The target is a Cyanovirin-N domain-containing protein from Sordariomycetes.

Target sequence: MHFTTTLASLVLLGSSTISGVEAKCFTSGITWPGGLHVFVAEVERECRCGAFAGTFRPGEVKYKCIQYGSGTKMEYSITNKNTRDSFDLQDEHCIGGLSDEIRGCSRGGSSEKSGWVFTSDPNEGRC

Starting nanobody (VHH) sequence: QLQLVESGGGLVQAGGSLRLSCTASGSTYTMGWFRQGPGKEREFVASILISSGVIYYVDSVKGRFTISRDNAKNTLYLQMNSLKSEDTAVYYCAAKPYDPALGRFHWGKGTRVTVSS

All structures and outcomes described here are computed predictions, and none has been measured in an experiment.

The first mutant, T30L, changes binder Thr30 (numbered sequentially along the chain), a CDR1 residue with no consistent target contact. Computed binding goes up sharply. Leu30 rests against target Val61, as binder Phe44 now does too, which suggests that the larger nonpolar side chain helps bury this hydrophobic spot on a target strand. This mutant becomes the working design.

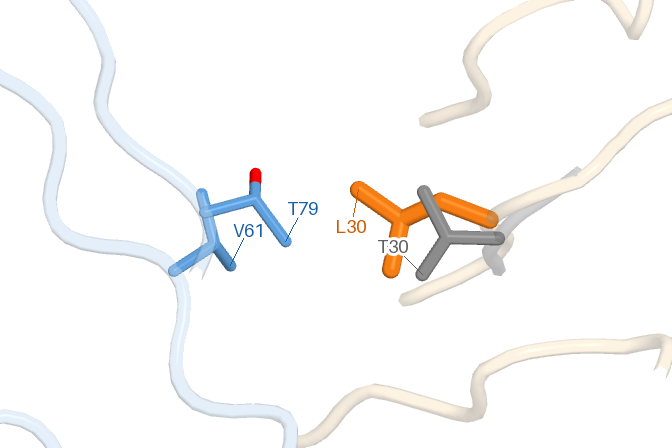
T30L with target Val61 and Thr79, showing the old side chain in gray, the new one in orange and target residues in blue. Here and below, any dashes link polar atoms that lie close in one sampled model; the text goes by what most predictions agree on, which may be fewer bonds.

S47F replaces Ser47, which lies at the start of CDR2 and only grazes target Gly59 and Val61. By the model, the mutant is less likely to bind than the working design. Phe47 meets target Val61 and binder Pro100 reaches target Glu22, but binder Tyr29 and Phe44 leave target Val117 and Val61, respectively. The ring probably makes room for itself at the expense of other contacts.

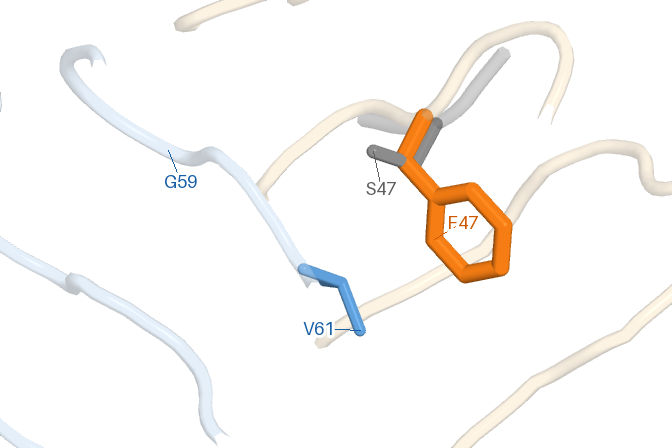
S47F beside target Gly59 and Val61.

In CDR3, F105V alters a phenylalanine that lies across target Val61, Tyr63 and Ser77. The mutation is predicted to be severely damaging. The binder can no longer be placed reliably on the target, so no new contacts can be assigned. Valine is also hydrophobic, but is presumably too short to cover the strand surface that the aromatic ring spans.

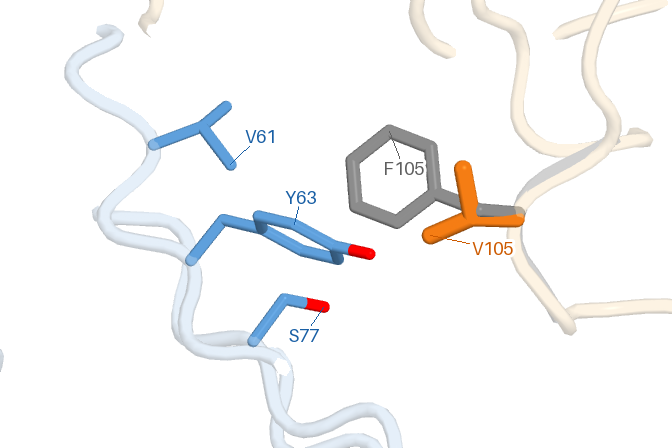
F105V with target Val61, Tyr63 and Ser77.

S47L puts an aliphatic side chain where Ser47 skims target Gly59 and Val61. Computed binding goes down steeply. Leu47 engages these residues no more closely, and the binder shifts. Its Phe34, Glu41 and Arg42 settle against target Val61, Lys64 and Tyr63, respectively, while its Tyr29 loses target Lys81 and Val117 and its Leu30 loses target Val61. The added bulk seems to force a less favorable seating.

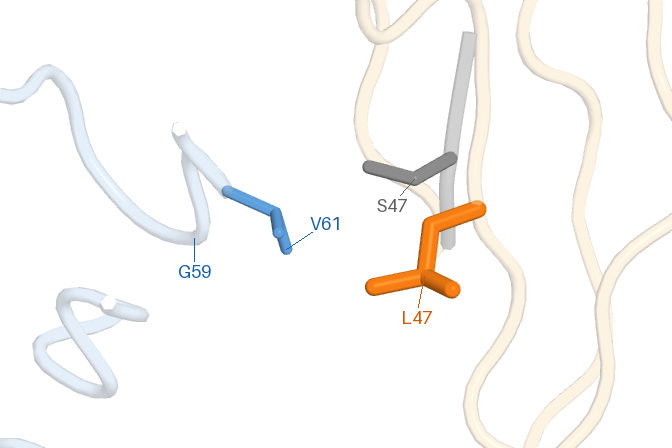
S47L near target Gly59 and Val61.

V54H changes a CDR2 valine that sits against the target loop residues Pro58 and Thr83. It is expected to reduce affinity. His54 keeps both contacts and adds a hydrogen bond to the backbone of target Pro58, but binder Lys96 loses its hydrogen bond to target Ser77. The new bond apparently does not repay the cost of accommodating a larger ring.

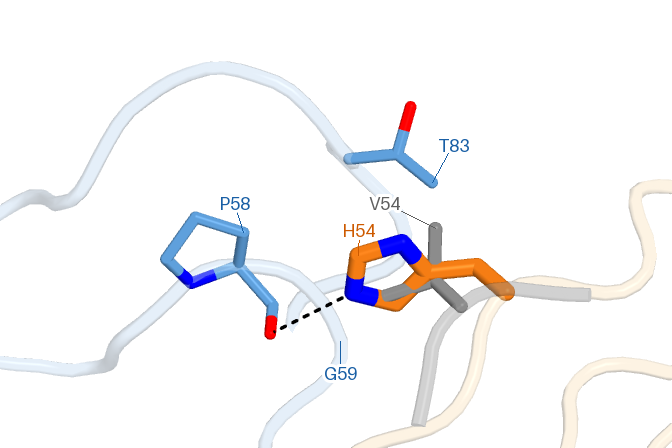
V54H with target Pro58, Gly59 and Thr83.

G103I adds a side chain at Gly103, a CDR3 residue in marginal contact with target Phe26, Ser110 and Thr119. The model makes this mutant far less likely to bind. The backbone of Ile103 forms a hydrogen bond to target Ser110, while binder Tyr29 separates from target Val117. Isoleucine branches right next to the backbone, and bulk placed there may crowd the loop against the target.

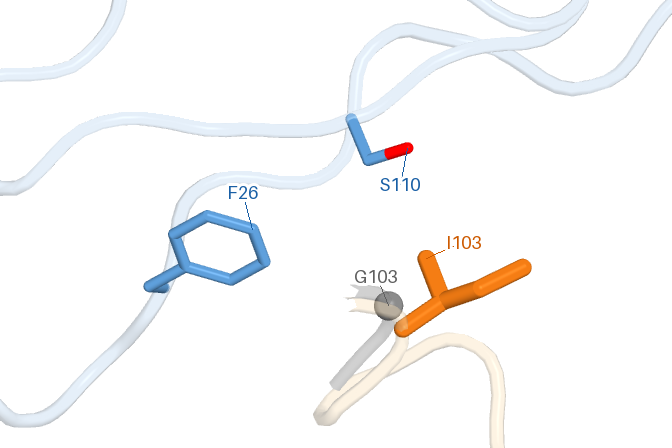
G103I beside target Phe26 and Ser110.

Lys96, also in CDR3, donates hydrogen bonds to target Ser77 and Thr119, and K96Y exchanges it for tyrosine. A large reduction in affinity is expected. Tyr96 preserves both bonds and leans on target Val117, and binder Ser47 gains a hydrogen bond to the backbone of target Gly59. However, binder Phe105 comes off target Val61 and Tyr63, and binder Asp59 loses its salt bridge with target Arg57. The rigid ring probably satisfies its own partners while displacing more valuable packing.

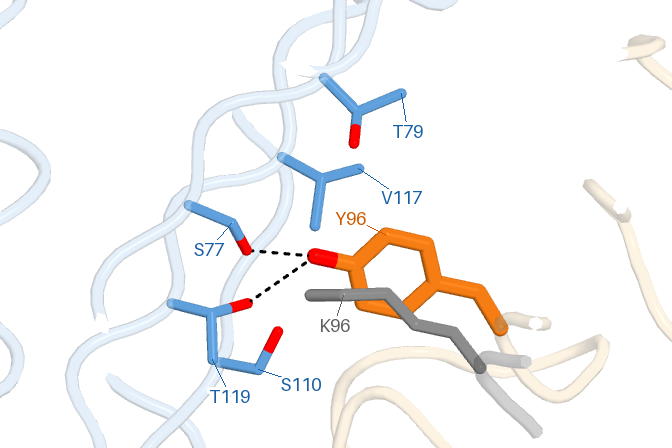
K96Y among target Ser77, Thr79, Ser110, Val117 and Thr119.

S47T adds just a methyl group to Ser47, at its slight contact with target Gly59 and Val61. The mutation is predicted to be damaging. Thr47 forms a hydrogen bond to the backbone of target Gly59 and nothing is evidently lost, so the contacts do not explain the result. Taken with the phenylalanine and leucine mutants, it suggests that the site has little room beyond serine.

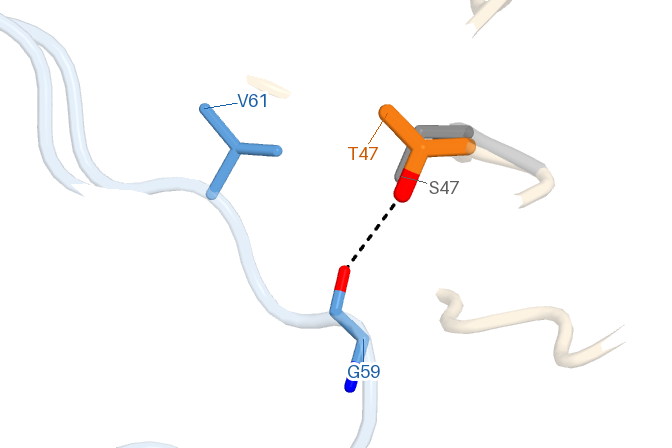
S47T with target Gly59 and Val61.

G103K introduces a long, positively charged side chain where Gly103 brushes target Phe26, Ser110 and Thr119. Computed binding stays about level, and the mutation is not adopted. Lys103 lies against target Ser110 and bonds to it through its own backbone, while binder Leu49 loses contact with target Gly59. A flexible, unbranched chain may avoid the crowding proposed for isoleucine.

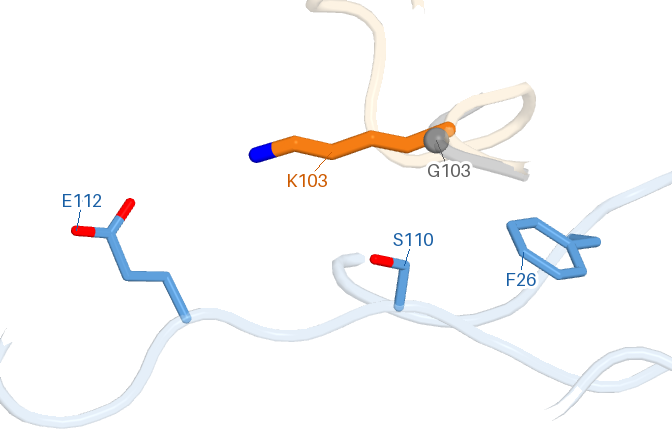
G103K near target Phe26, Ser110 and Glu112.

S52I enlarges a CDR2 serine that only just reaches target Thr83. This mutant is less likely to bind, by the model. Ile52 makes firmer contact with that threonine, but binder Val54 and Tyr29 lose target Pro58 and Val117, respectively, and the hydrogen bond from binder Lys96 to target Ser77 disappears. These scattered losses appear to outweigh the local gain.

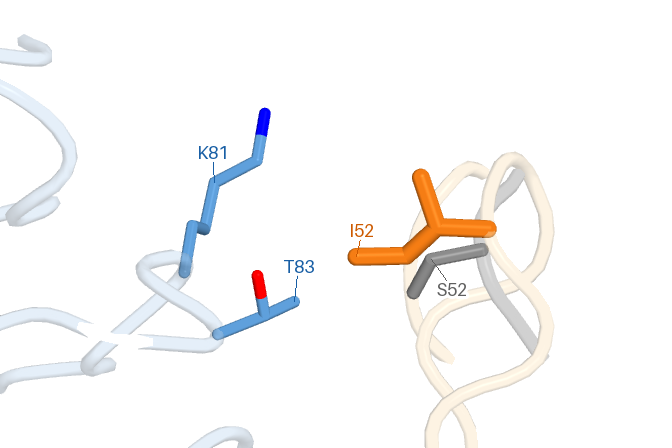
S52I with target Lys81 and Thr83.

V54T swaps the valine on target Pro58 and Thr83 for a polar residue of nearly the same shape. It is predicted to be tolerated, with no clear gain, and Val54 stays. Thr54 retains the contact with target Pro58 but not the one with Thr83. Comparison with histidine suggests that compact shape matters more here than strict hydrophobicity.

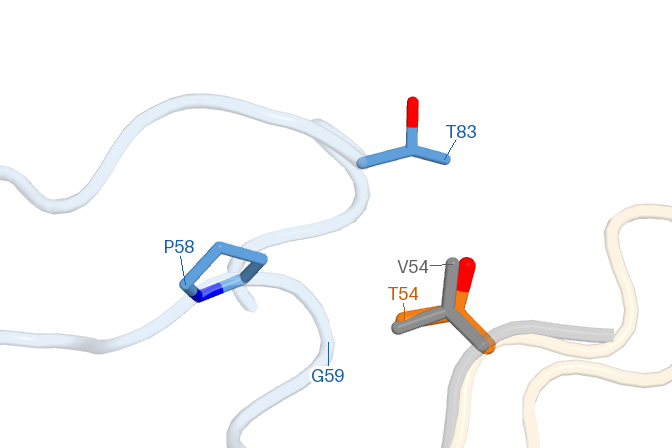
V54T beside target Pro58, Gly59 and Thr83.

G103N places an amide at the glycine bordering target Phe26, Ser110 and Thr119. By the model, the mutant is about as likely to bind as the working design, which is kept. Asn103 rests on target Ser110, while binder Tyr29, Phe44 and Lys96 lose their respective contacts with target Val117, Val61 and Ser77. The new packing may offset these losses, or they may individually matter little.

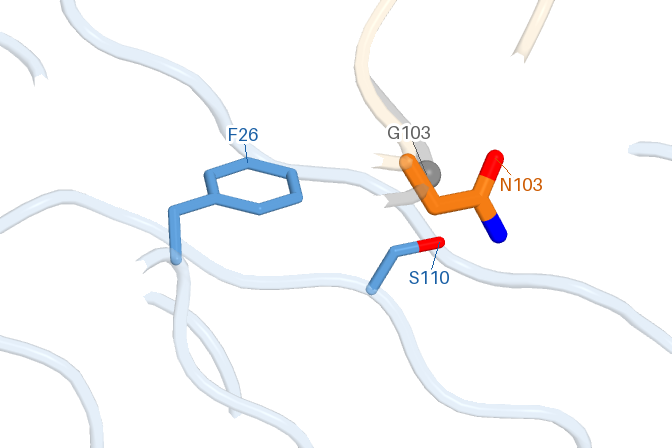
G103N with target Phe26 and Ser110.

G103A gives the same glycine, still only lightly touching target Phe26, Ser110 and Thr119, a single methyl group. The mutation is expected to enhance affinity. Ala103 touches those residues just as lightly, and binder Leu49 loses target Gly59, so the contacts offer no explanation. Alanine may restrict the loop's flexibility without adding much bulk. The working design becomes T30L+G103A.

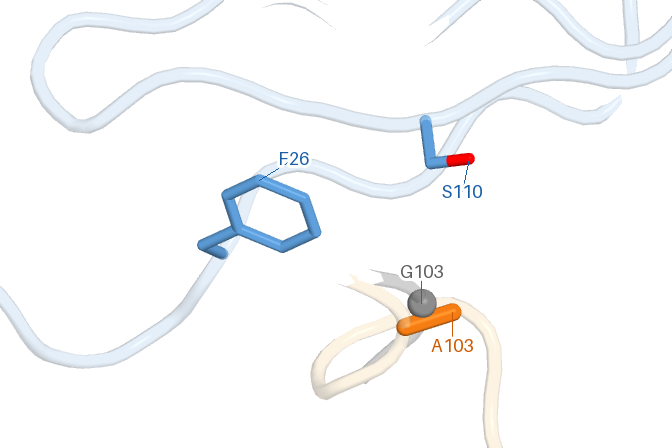
G103A near target Phe26 and Ser110.

L102D puts a negative charge at the neighboring Leu102, which has glancing contact with target Phe26 and Thr27. Computed binding is essentially unchanged, and leucine is retained. Asp102 makes similarly faint contact with target Phe26 and Ser28. Tolerance of such different chemistry suggests that this side chain faces mostly solvent.

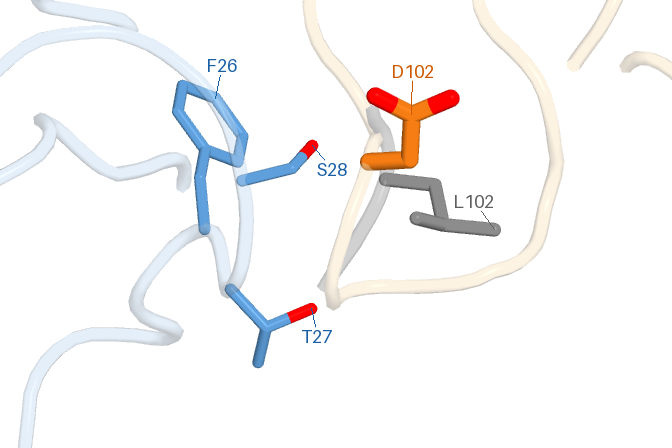
L102D with target Phe26, Thr27 and Ser28.

L49N replaces a CDR2 leucine that lies along target Lys81. Computed binding goes down. Asn49 hardly reaches that lysine, binder Leu30 loses target Val61, and binder Lys96 no longer bonds to target Ser77. Although lysine ends in a charge, most of its side chain is hydrocarbon, which probably suits leucine better than a polar amide.

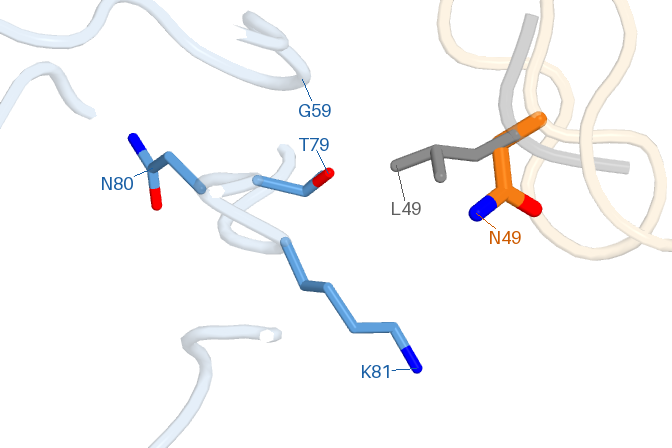
L49N among target Gly59, Thr79, Asn80 and Lys81.

S51D introduces a carboxylate at Ser51, a CDR2 residue without a stable partner on the target. The mutation is predicted to be advantageous. Asp51 has no stable partner either, leaving the gain unexplained by direct contact. Longer-range electrostatics or an effect on loop conformation could be responsible. The mutation is carried forward, making the working design T30L+S51D+G103A.

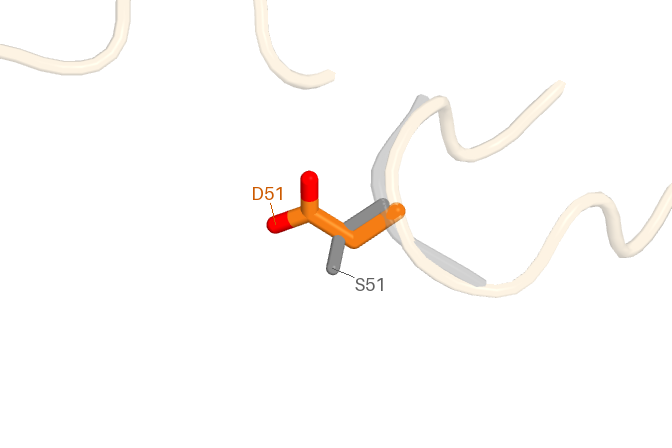
S51D, with no target residue close enough to be drawn.

L30D substitutes aspartate for the leucine that covers target Val61. It is expected to reduce affinity greatly. Asp30 forms a salt bridge with target Lys81, and binder Ser47 and Lys96 gain hydrogen bonds to the target's Gly59 backbone and Ser110, respectively. Position 30 no longer covers the valine, however, and binder Tyr56 loses its hydrogen bond to target Glu60. The new polar interactions, which must compete with water, probably cannot replace the hydrophobic burial. Leu30 is retained.

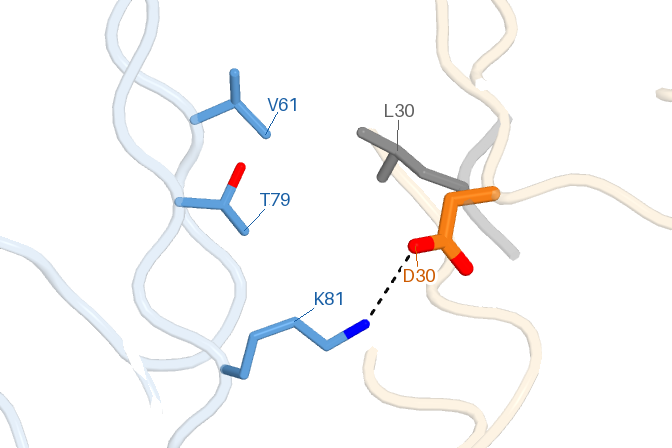
L30D with target Val61, Thr79 and Lys81.

The best design overall is T30L+S51D+G103A. By the model, it is far more likely to bind than the starting nanobody, and its interface is predicted with confidence.

Final sequence: QLQLVESGGGLVQAGGSLRLSCTASGSTYLMGWFRQGPGKEREFVASILIDSGVIYYVDSVKGRFTISRDNAKNTLYLQMNSLKSEDTAVYYCAAKPYDPALARFHWGKGTRVTVSS

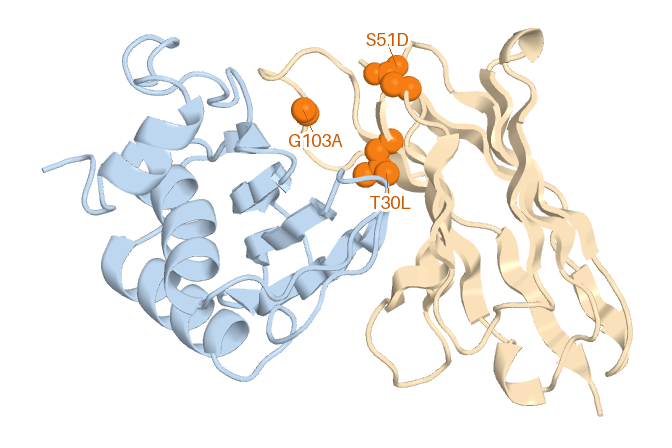
The whole final complex, with the target in pale blue, the binder in pale orange and the side chains changed by T30L+S51D+G103A as orange spheres.

The predictions favor a binder that covers target Val61 and Tyr63 with nonpolar and aromatic side chains. Binder Leu30 and Phe44 meet the valine, Phe34 and Trp107 meet the tyrosine, and Phe105 spans both. On the target's loops, binder Leu49 lies against target Lys81, and a compact valine or threonine at binder position 54 fits target Pro58.

Polar contacts surround this modelled core. Binder Lys96 bonds to target Thr119 and is strongly preferred to tyrosine. Binder Glu41, Asp59 and Arg104 form salt bridges with target Lys64, Arg57 and Asp121, respectively, and binder Tyr56, Ala101 and Trp107 form hydrogen bonds with target Glu60, Thr27 and Glu75, although none of these binder positions is probed by a mutation. Alanine at binder position 103 and aspartate at 51 are favored without adding any contact.

On the binder, the predictions argue against enlarging Ser47, shrinking Phe105 to valine, replacing Leu30 or Leu49 with short polar residues, and placing isoleucine at 52 or 103 or histidine at 54. Several disfavored mutants gain a hydrogen bond or salt bridge, so computed binding appears to depend more on preserving the hydrophobic fit, with side chains of suitable size, than on adding polar bonds.